Interviewer: Our target is an aminoglycoside phosphotransferase from Rhodobacterales: MTETRRTEFPAGWGALDADEAAECTRQLALELGPDDPFSPFFEIGAIRAIGSSTTSHHVVYEIDDWEAPYFVSKLSWEEPDRRPALLQWLRPIDRPDPGVVPISNFGQLDGWRD

The starting design is a 68-residue minibinder: STEEQIIEVYERKIKELEGFIEEVEELILSGKGKEVAIEILEQLIPSLGRLKKNFRQFLERQRRRNNQ

The two are predicted to dock like this:
């Protein structure tokens, strides 16, 4: 794991503080769901939100032990699923796919479209 | 290591889901709530398949990384 806290994001992006990062990380895990290939990464803390767009719901994440060091997702921020956990697993609510778009460096965030 | 931790999570999730499938199959055999149990099983089997596929893909990626 590299220490990847970047001191400079391109225009239109800003660093998340610890509370915002935790919230965005949890939200992505909820939106991807328990069946998603990244679920084990979330469980062990291998994915962490580090920055977000100032004009959209896009968030950049750092990820350990993957093909790329970062990825971008677009959070919908739909209401949390309040059904029992087993039902959430068996019958997931249809939601917009936040996506997992790999990036190698923060220069690739420049000009990112909503 | 991060890789070992992720492997352990996959293995645990697979074992848990396999165990739950066995419990649901026992409910079907008992006849109690059979229609609901069948509906649940129809969702669990594909979920187990996806989980195993994701694990296999993860292991393949790790092999290629380690081979370099």
């Amino acid at each position: 794991m590299t220490e990847t806290r970047r001191t400079e994001f391109p225009a239109g992006w800003g660093a998340l503080d610890a509370d915002e990062a935790a919230e965005c990380t949890r939200q992505l895990a909820l939106e991807l769901g328990p069946d998603d290939p990244f679920s084990p990464f979330f469980e062990i803390g291998a994915i962490r939100a580090i920055g977000s767009s100032t004009t959209s719901h896009h968030v950049v994440y750092e990820i350990d032990d993957w093909e790329a060091p970062y990825f971008v997702s677009k959070l919908s921020w739909e209401e949390p699923d309040r059904r029992p956990a087993l039902l959430q697993w068996l019958r997931p609510i249809d939601r917009p796919d936040p996506g997992v778009v790999p990036i190698s460096n923060f220069g690739q965030l420049d000009g990112w479209r909503d | 290591s991060t890789e070992e931790q992720i492997i352990e999570v996959y293995e645990r999730k697979i074992k848990e889901l396999e165990g739950f499938i066995e419990e649901v199959e026992e409910l079907i055999l008992s006849g109690k709530g059979k229609e609901v149990a069948i509906e649940i099983l129809e969702q669990l089997i594909p979920s187990l398949g996806r989980l195993k596929k994701n694990f296999r893909q993860f292991l393949e990626r790790q092999r290629r990384r380690n081979n370099q």

How does it sit?

Designer: Its two helices lie against the target's P37, P40, F41 and I44, with further contacts at W89 and salt bridges to acidic residues such as E43 and D65. All structures and outcomes here are computed predictions, untested by experiment.

Interviewer: Each mutant is compared with the reference, the best design so far. What about the binder swaps I6L+F20K+Q62Y?

Designer: I6 rests on the target's F41 and I44, F20 has no lasting contact, and Q62 hydrogen-bonds to the target's D65. The mutant ranks far worse. It has no reliable pose, and no single swap can be blamed.

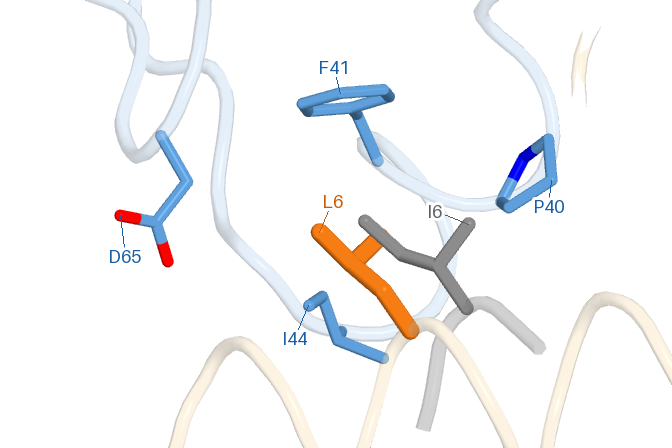
I6L near the target's F41 and I44, with old side chains gray, new ones orange and target residues blue. These views use one predicted model apiece and draw its polar contacts as dashes; the text counts only contacts that most of the models share.

Interviewer: And Q43E+F58M?

Designer: Q43 grazes the target's L90, and F58 lies against its F41. These swaps are predicted to diminish binding sharply, leaving the placement uncertain. Losing an aromatic ring or adding negative charge near an acidic target could be responsible.

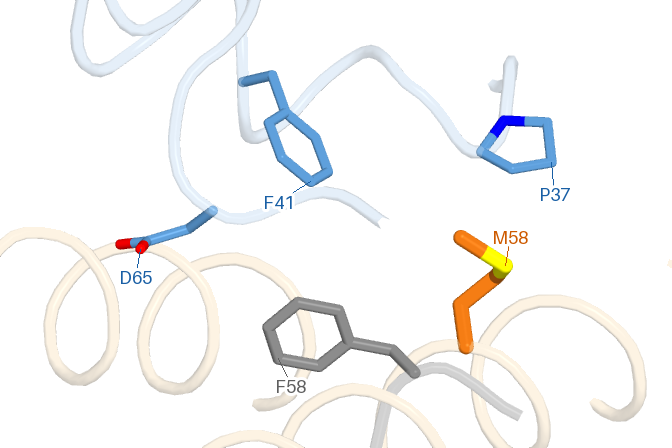
F58M beside the target's P37 and F41.

Interviewer: What does T2R+E35K+A37M do?

Designer: Only T2 has a steady contact, with the target's D65. This mutant ranks far better and becomes the reference. The pose shifts, and R2 lies along the target's I44 and forms a salt bridge with its D64, despite its positive R48 nearby. Binder Y10 gains the target's F41, though two salt bridges elsewhere go. Arginine plausibly suits this acidic loop, but its contribution isn't isolated.

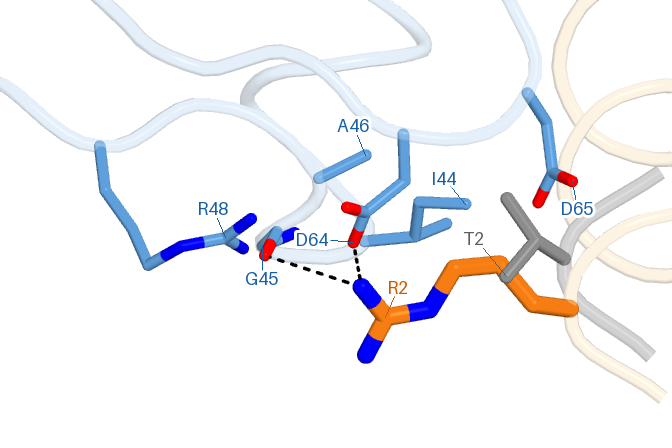
T2R among the target's I44, R48, D64 and D65.

Interviewer: How about E3Q+I6F+Y10F?

Designer: E3 sits near the target's like-charged D65. I6 and Y10 cover its P40 and F41, and Y10 hydrogen-bonds to its P37 backbone. The mutant ranks much lower, without a dependable pose. Crowding at position 6 or losing the tyrosine hydroxyl may outweigh any relief of repulsion.

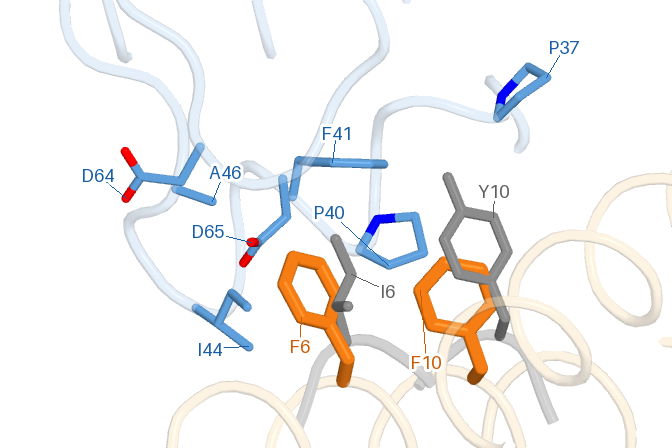
I6F and Y10F by the target's P37, P40 and F41.

Interviewer: Where does V24A+R65K land?

Designer: V24 makes no steady contact. R65 leans on the target's D65 and W66, hydrogen-bonding to the former's backbone. The pair is predicted to boost binding and joins the reference. K65 keeps the packing and positive charge without that bond. Binder F20 gains the target's W89 and binder L44 its L90, which may explain the improvement, though either swap could be the cause.

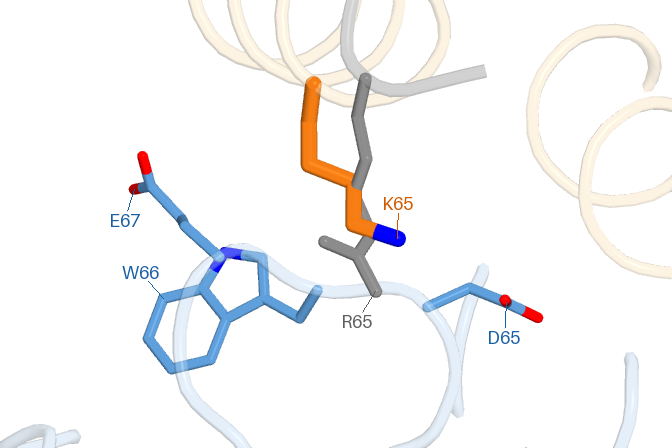
R65K next to the target's D65 and W66.

Interviewer: What happens with V9A+S47D?

Designer: V9 touches the target's P40 and E43, while S47 hydrogen-bonds to its W89 backbone. This one ranks worse. A9 reaches only the proline. D47 bonds to the tryptophan, but binder L44 loses the target's L86 and L90, and binder F20 loses its W89. Thinner hydrophobic packing is a likely cost.

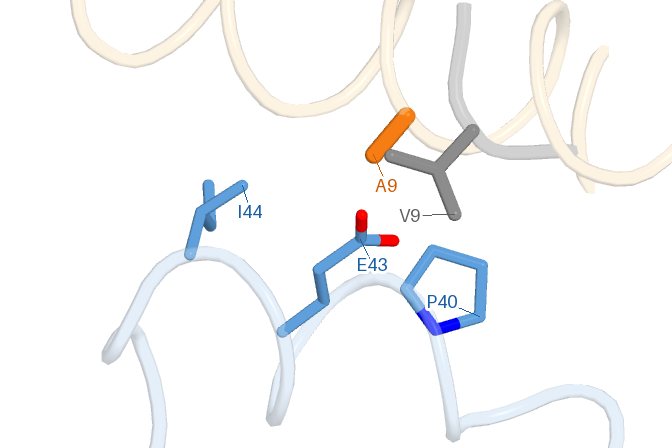
V9A near the target's P40 and E43.

Interviewer: And L17H+L44K?

Designer: L17 now has no regular target contact, whereas L44 nestles among the target's L86, W89 and L90. Predicted binding is greatly diminished, and no clear pose emerges. A charge probably suits that greasy patch poorly, though the histidine may also matter.

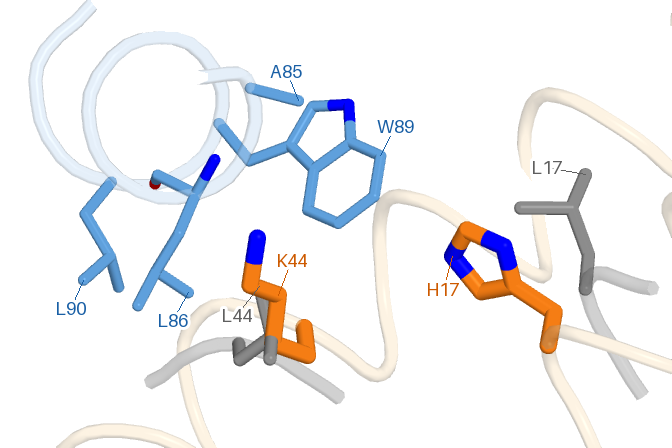
L44K and L17H laid onto the reference pose, with the target's L86, W89 and L90.

Interviewer: What about I40N+F55I+K65E?

Designer: I40 meets the target's L90, F55 spans its D35 to P37 and P40, and K65 rests on its D65 and W66. The mutant ranks far lower, with no trustworthy placement. Isoleucine may cover less than the ring did, and glutamate could repel the acidic loop.

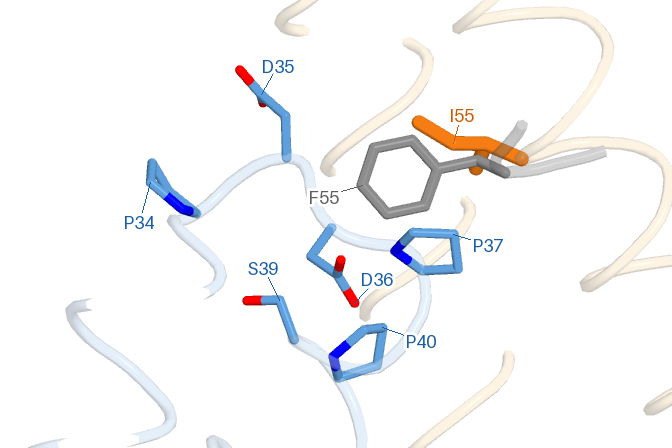
F55I by the target's D35, P37 and P40.

Interviewer: How does F20P+Q43P+L44I fare?

Designer: All three sit at the target's hydrophobic patch: F20 on its W89, Q43 brushing its L90, and L44 touching both plus its L86. It ranks far worse. Neither proline holds a contact, and I44 in the binder misses the target's L86. Prolines lack the backbone hydrogen that helices need, so both helices may be distorted.

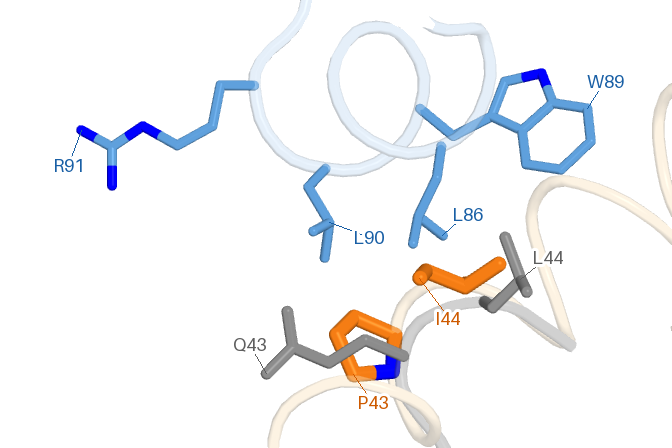
L44I and Q43P near the target's L86, W89 and L90.

Interviewer: And Q43N+L44I+K65I?

Designer: Q43 and L44 face that same patch, and K65 the target's D65 and W66. The prediction is strongly diminished binding. The isoleucine at 44 only skims the target's L86 and W89, while I65 trades its D65 for its E67. Isoleucine branches closer to the backbone than leucine, which may spoil the fit, and the lost positive charge could also count.

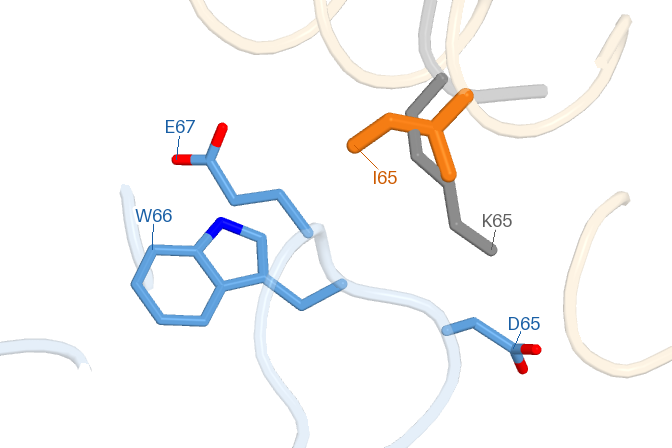
K65I beside the target's D65, W66 and E67.

Interviewer: What comes of I6F+Y10Q+L48I?

Designer: I6 lies on the target's F41 and I44, Y10 on its P37, P40 and F41, and L48 on its W89. The mutant ranks much worse, and its pose is unresolved. Both mutants carrying I6F fare badly, but both also replace Y10, so the effects can't be separated.

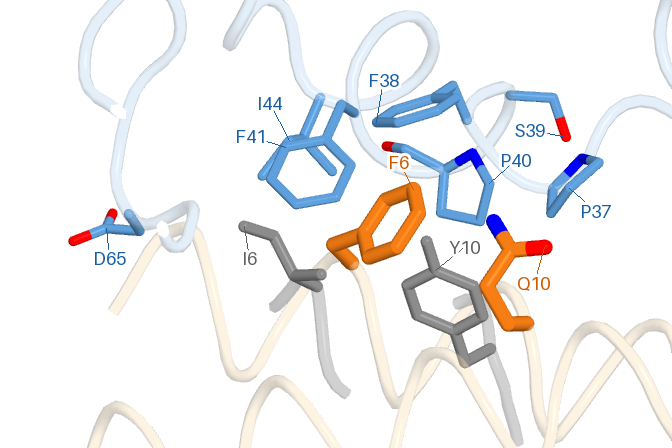
Y10Q and I6F laid onto the reference pose, by the target's P40, F41 and I44.

Interviewer: Suppose the swaps are G33A+L44K?

Designer: G33 is in the binder's loop, without steady target contact, and L44 touches the target's L86, W89 and L90. The result ranks lower. K44 stays against the tryptophan and hydrogen-bonds to its backbone but loses both leucines, probably a poor trade. The drop is milder than with L17H+L44K, hinting that the histidine adds harm.

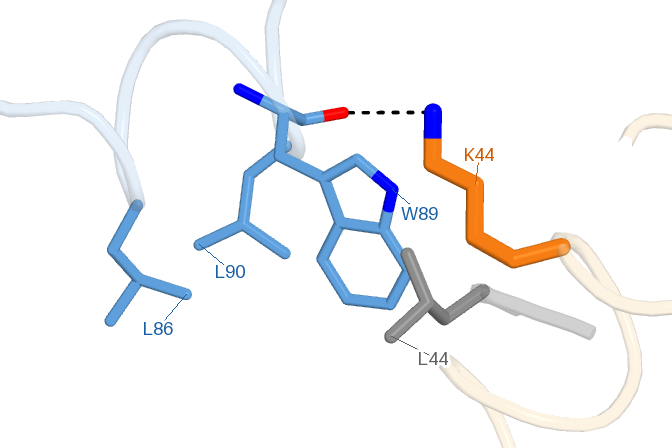
L44K among the target's L86, W89 and L90.

Interviewer: What about I40L+N66L?

Designer: I40 sits against the target's L90, and N66 has no stable partner there. These swaps are predicted to diminish binding. L40 keeps its contact, L66 makes none, and binder R2 slips off the target's I44. The contacts offer no clear explanation.

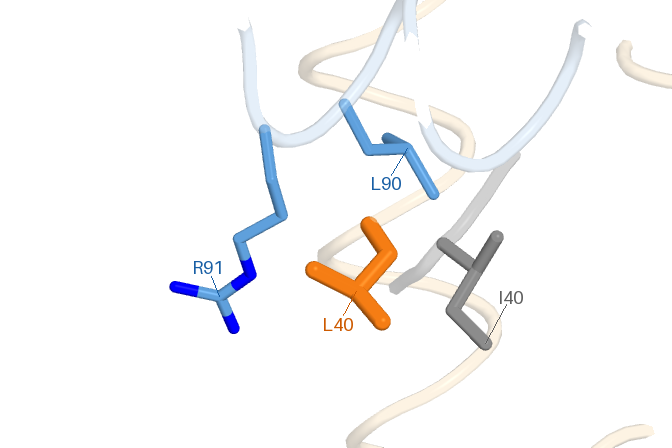
I40L next to the target's L90 and R91.

Interviewer: And L17H+Q62N?

Designer: L17 has no steady target contact, and Q62 hydrogen-bonds to the target's D65 backbone. This ranks far below the reference, with no settled pose. Asparagine may be too short for that bond. Both L17H mutants lack a reliable pose, so the leucine might support the binder's own fold.

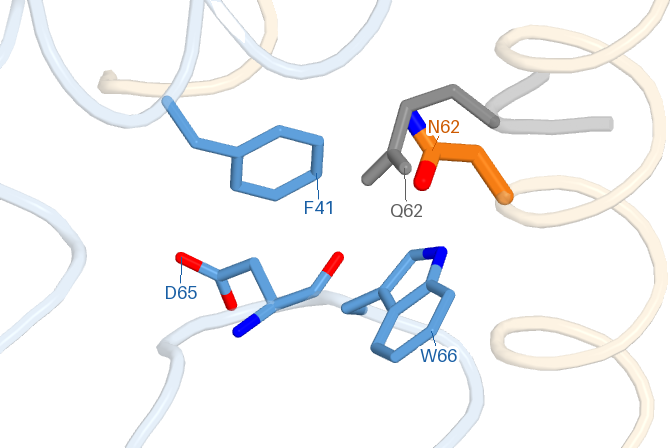
Q62N laid onto the reference pose, near the target's D65 and W66.

Interviewer: How does Y10F+N54E turn out?

Designer: Y10 bonds to the target's P37 backbone and covers its P40 and F41, while N54 just grazes that P37. It ranks far worse. In a shifted pose, F10 keeps the packing and adds the target's I44, but cannot make the hydrogen bond. E54 holds no contact, and binder R2 loses its salt bridge to the target's D64. The hydroxyl may fix the binder's position, though the added negative charge is also suspect.

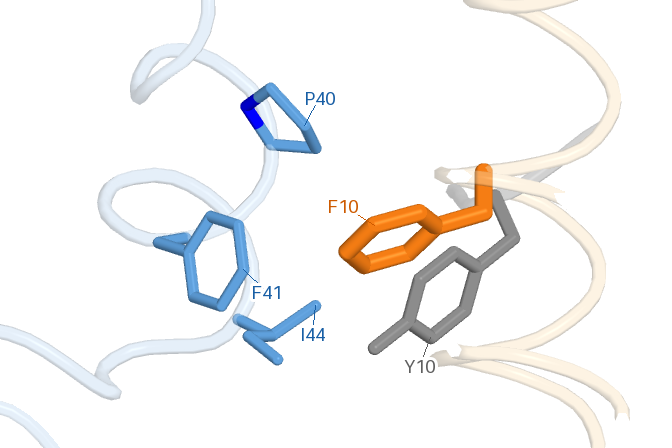
Y10F with the old binder laid onto the new pose, by the target's P40, F41 and I44.

Interviewer: What of Y10R+L51F+F58I?

Designer: Y10 sits on the target's P37, P40 and F41, L51 between its D35 and W89, and F58 on its P37 and F38. Binding is predicted to diminish steeply, with no convincing pose. Two rings leave the proline-rich surface, and the new one at 51 may crowd its site.

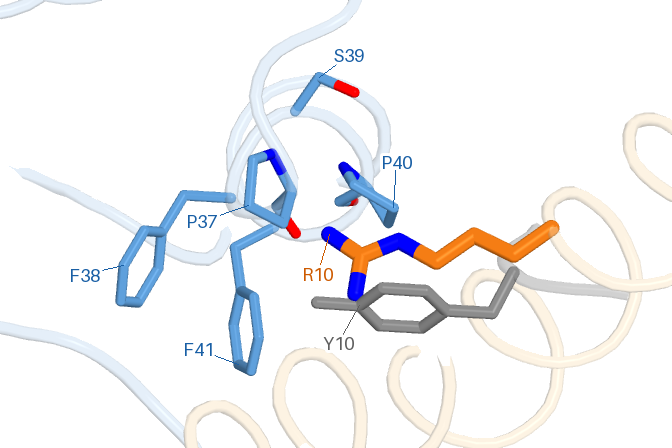
Y10R laid onto the reference pose, near the target's P37, P40 and F41.

Interviewer: And I40N+L48F+L51Q?

Designer: I40 touches the target's L90, L48 its W89, and L51 its D35 and W89. The mutant ranks worse. N40 and F48 keep their partners, but Q51 loses the tryptophan, so reduced hydrophobic cover is a plausible reason. Since N40 permits a pose here, it probably isn't the whole problem in I40N+F55I+K65E.

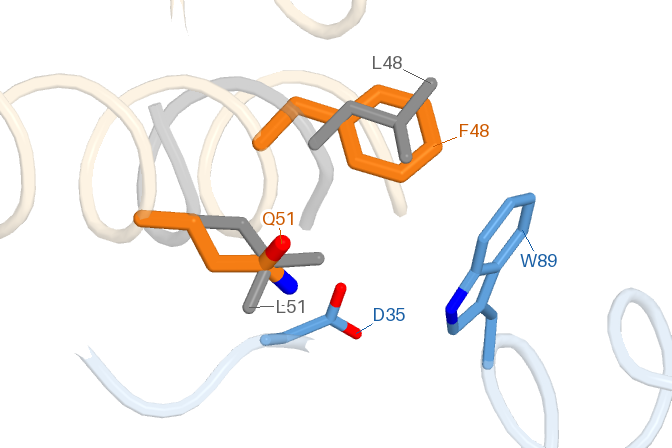
L51Q and L48F by the target's D35 and W89.

Interviewer: Which design is best overall?

Designer: The one carrying T2R+V24A+E35K+A37M+R65K, which ranks far better than the start and has a confidently predicted interface: SREEQIIEVYERKIKELEGFIEEAEELILSGKGKKVMIEILEQLIPSLGRLKKNFRQFLERQRRKNNQ

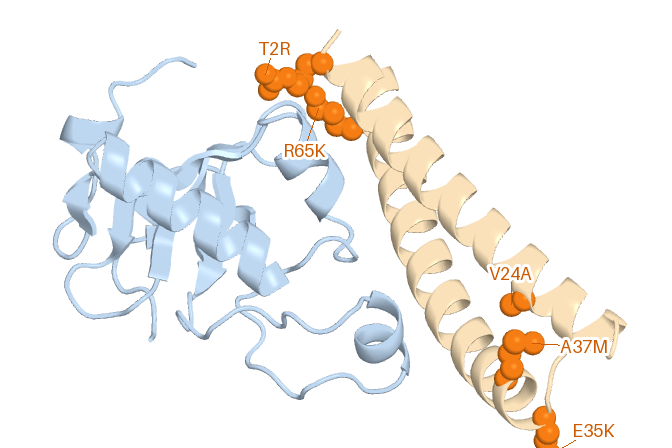
The final complex, with the target pale blue, the binder pale orange and changed side chains as orange spheres.

Interviewer: So what does this target want from a binder?

Designer: The predictions favor hydrophobic cover on two patches. Over the target's P37, F38, P40, F41 and I44, that means aliphatic binder residues I6 and V9 and aromatic Y10, F55 and F58, with the tyrosine's hydroxyl available to the backbone. Around the target's L86, W89 and L90, it means the binder's L44, supported by F20, I40, L48 and L51. At the target's acidic D64 to E67 loop, they favor positive side chains at binder positions 2 and 65 and a hydrogen-bonding glutamine at 62.

Every mutant combines swaps, so individual preferences remain inferences. With that caveat, the predictions argue against replacing binder Y10 or L44, putting histidine at 17 or prolines in the helices, and adding negative charge facing this acidic surface.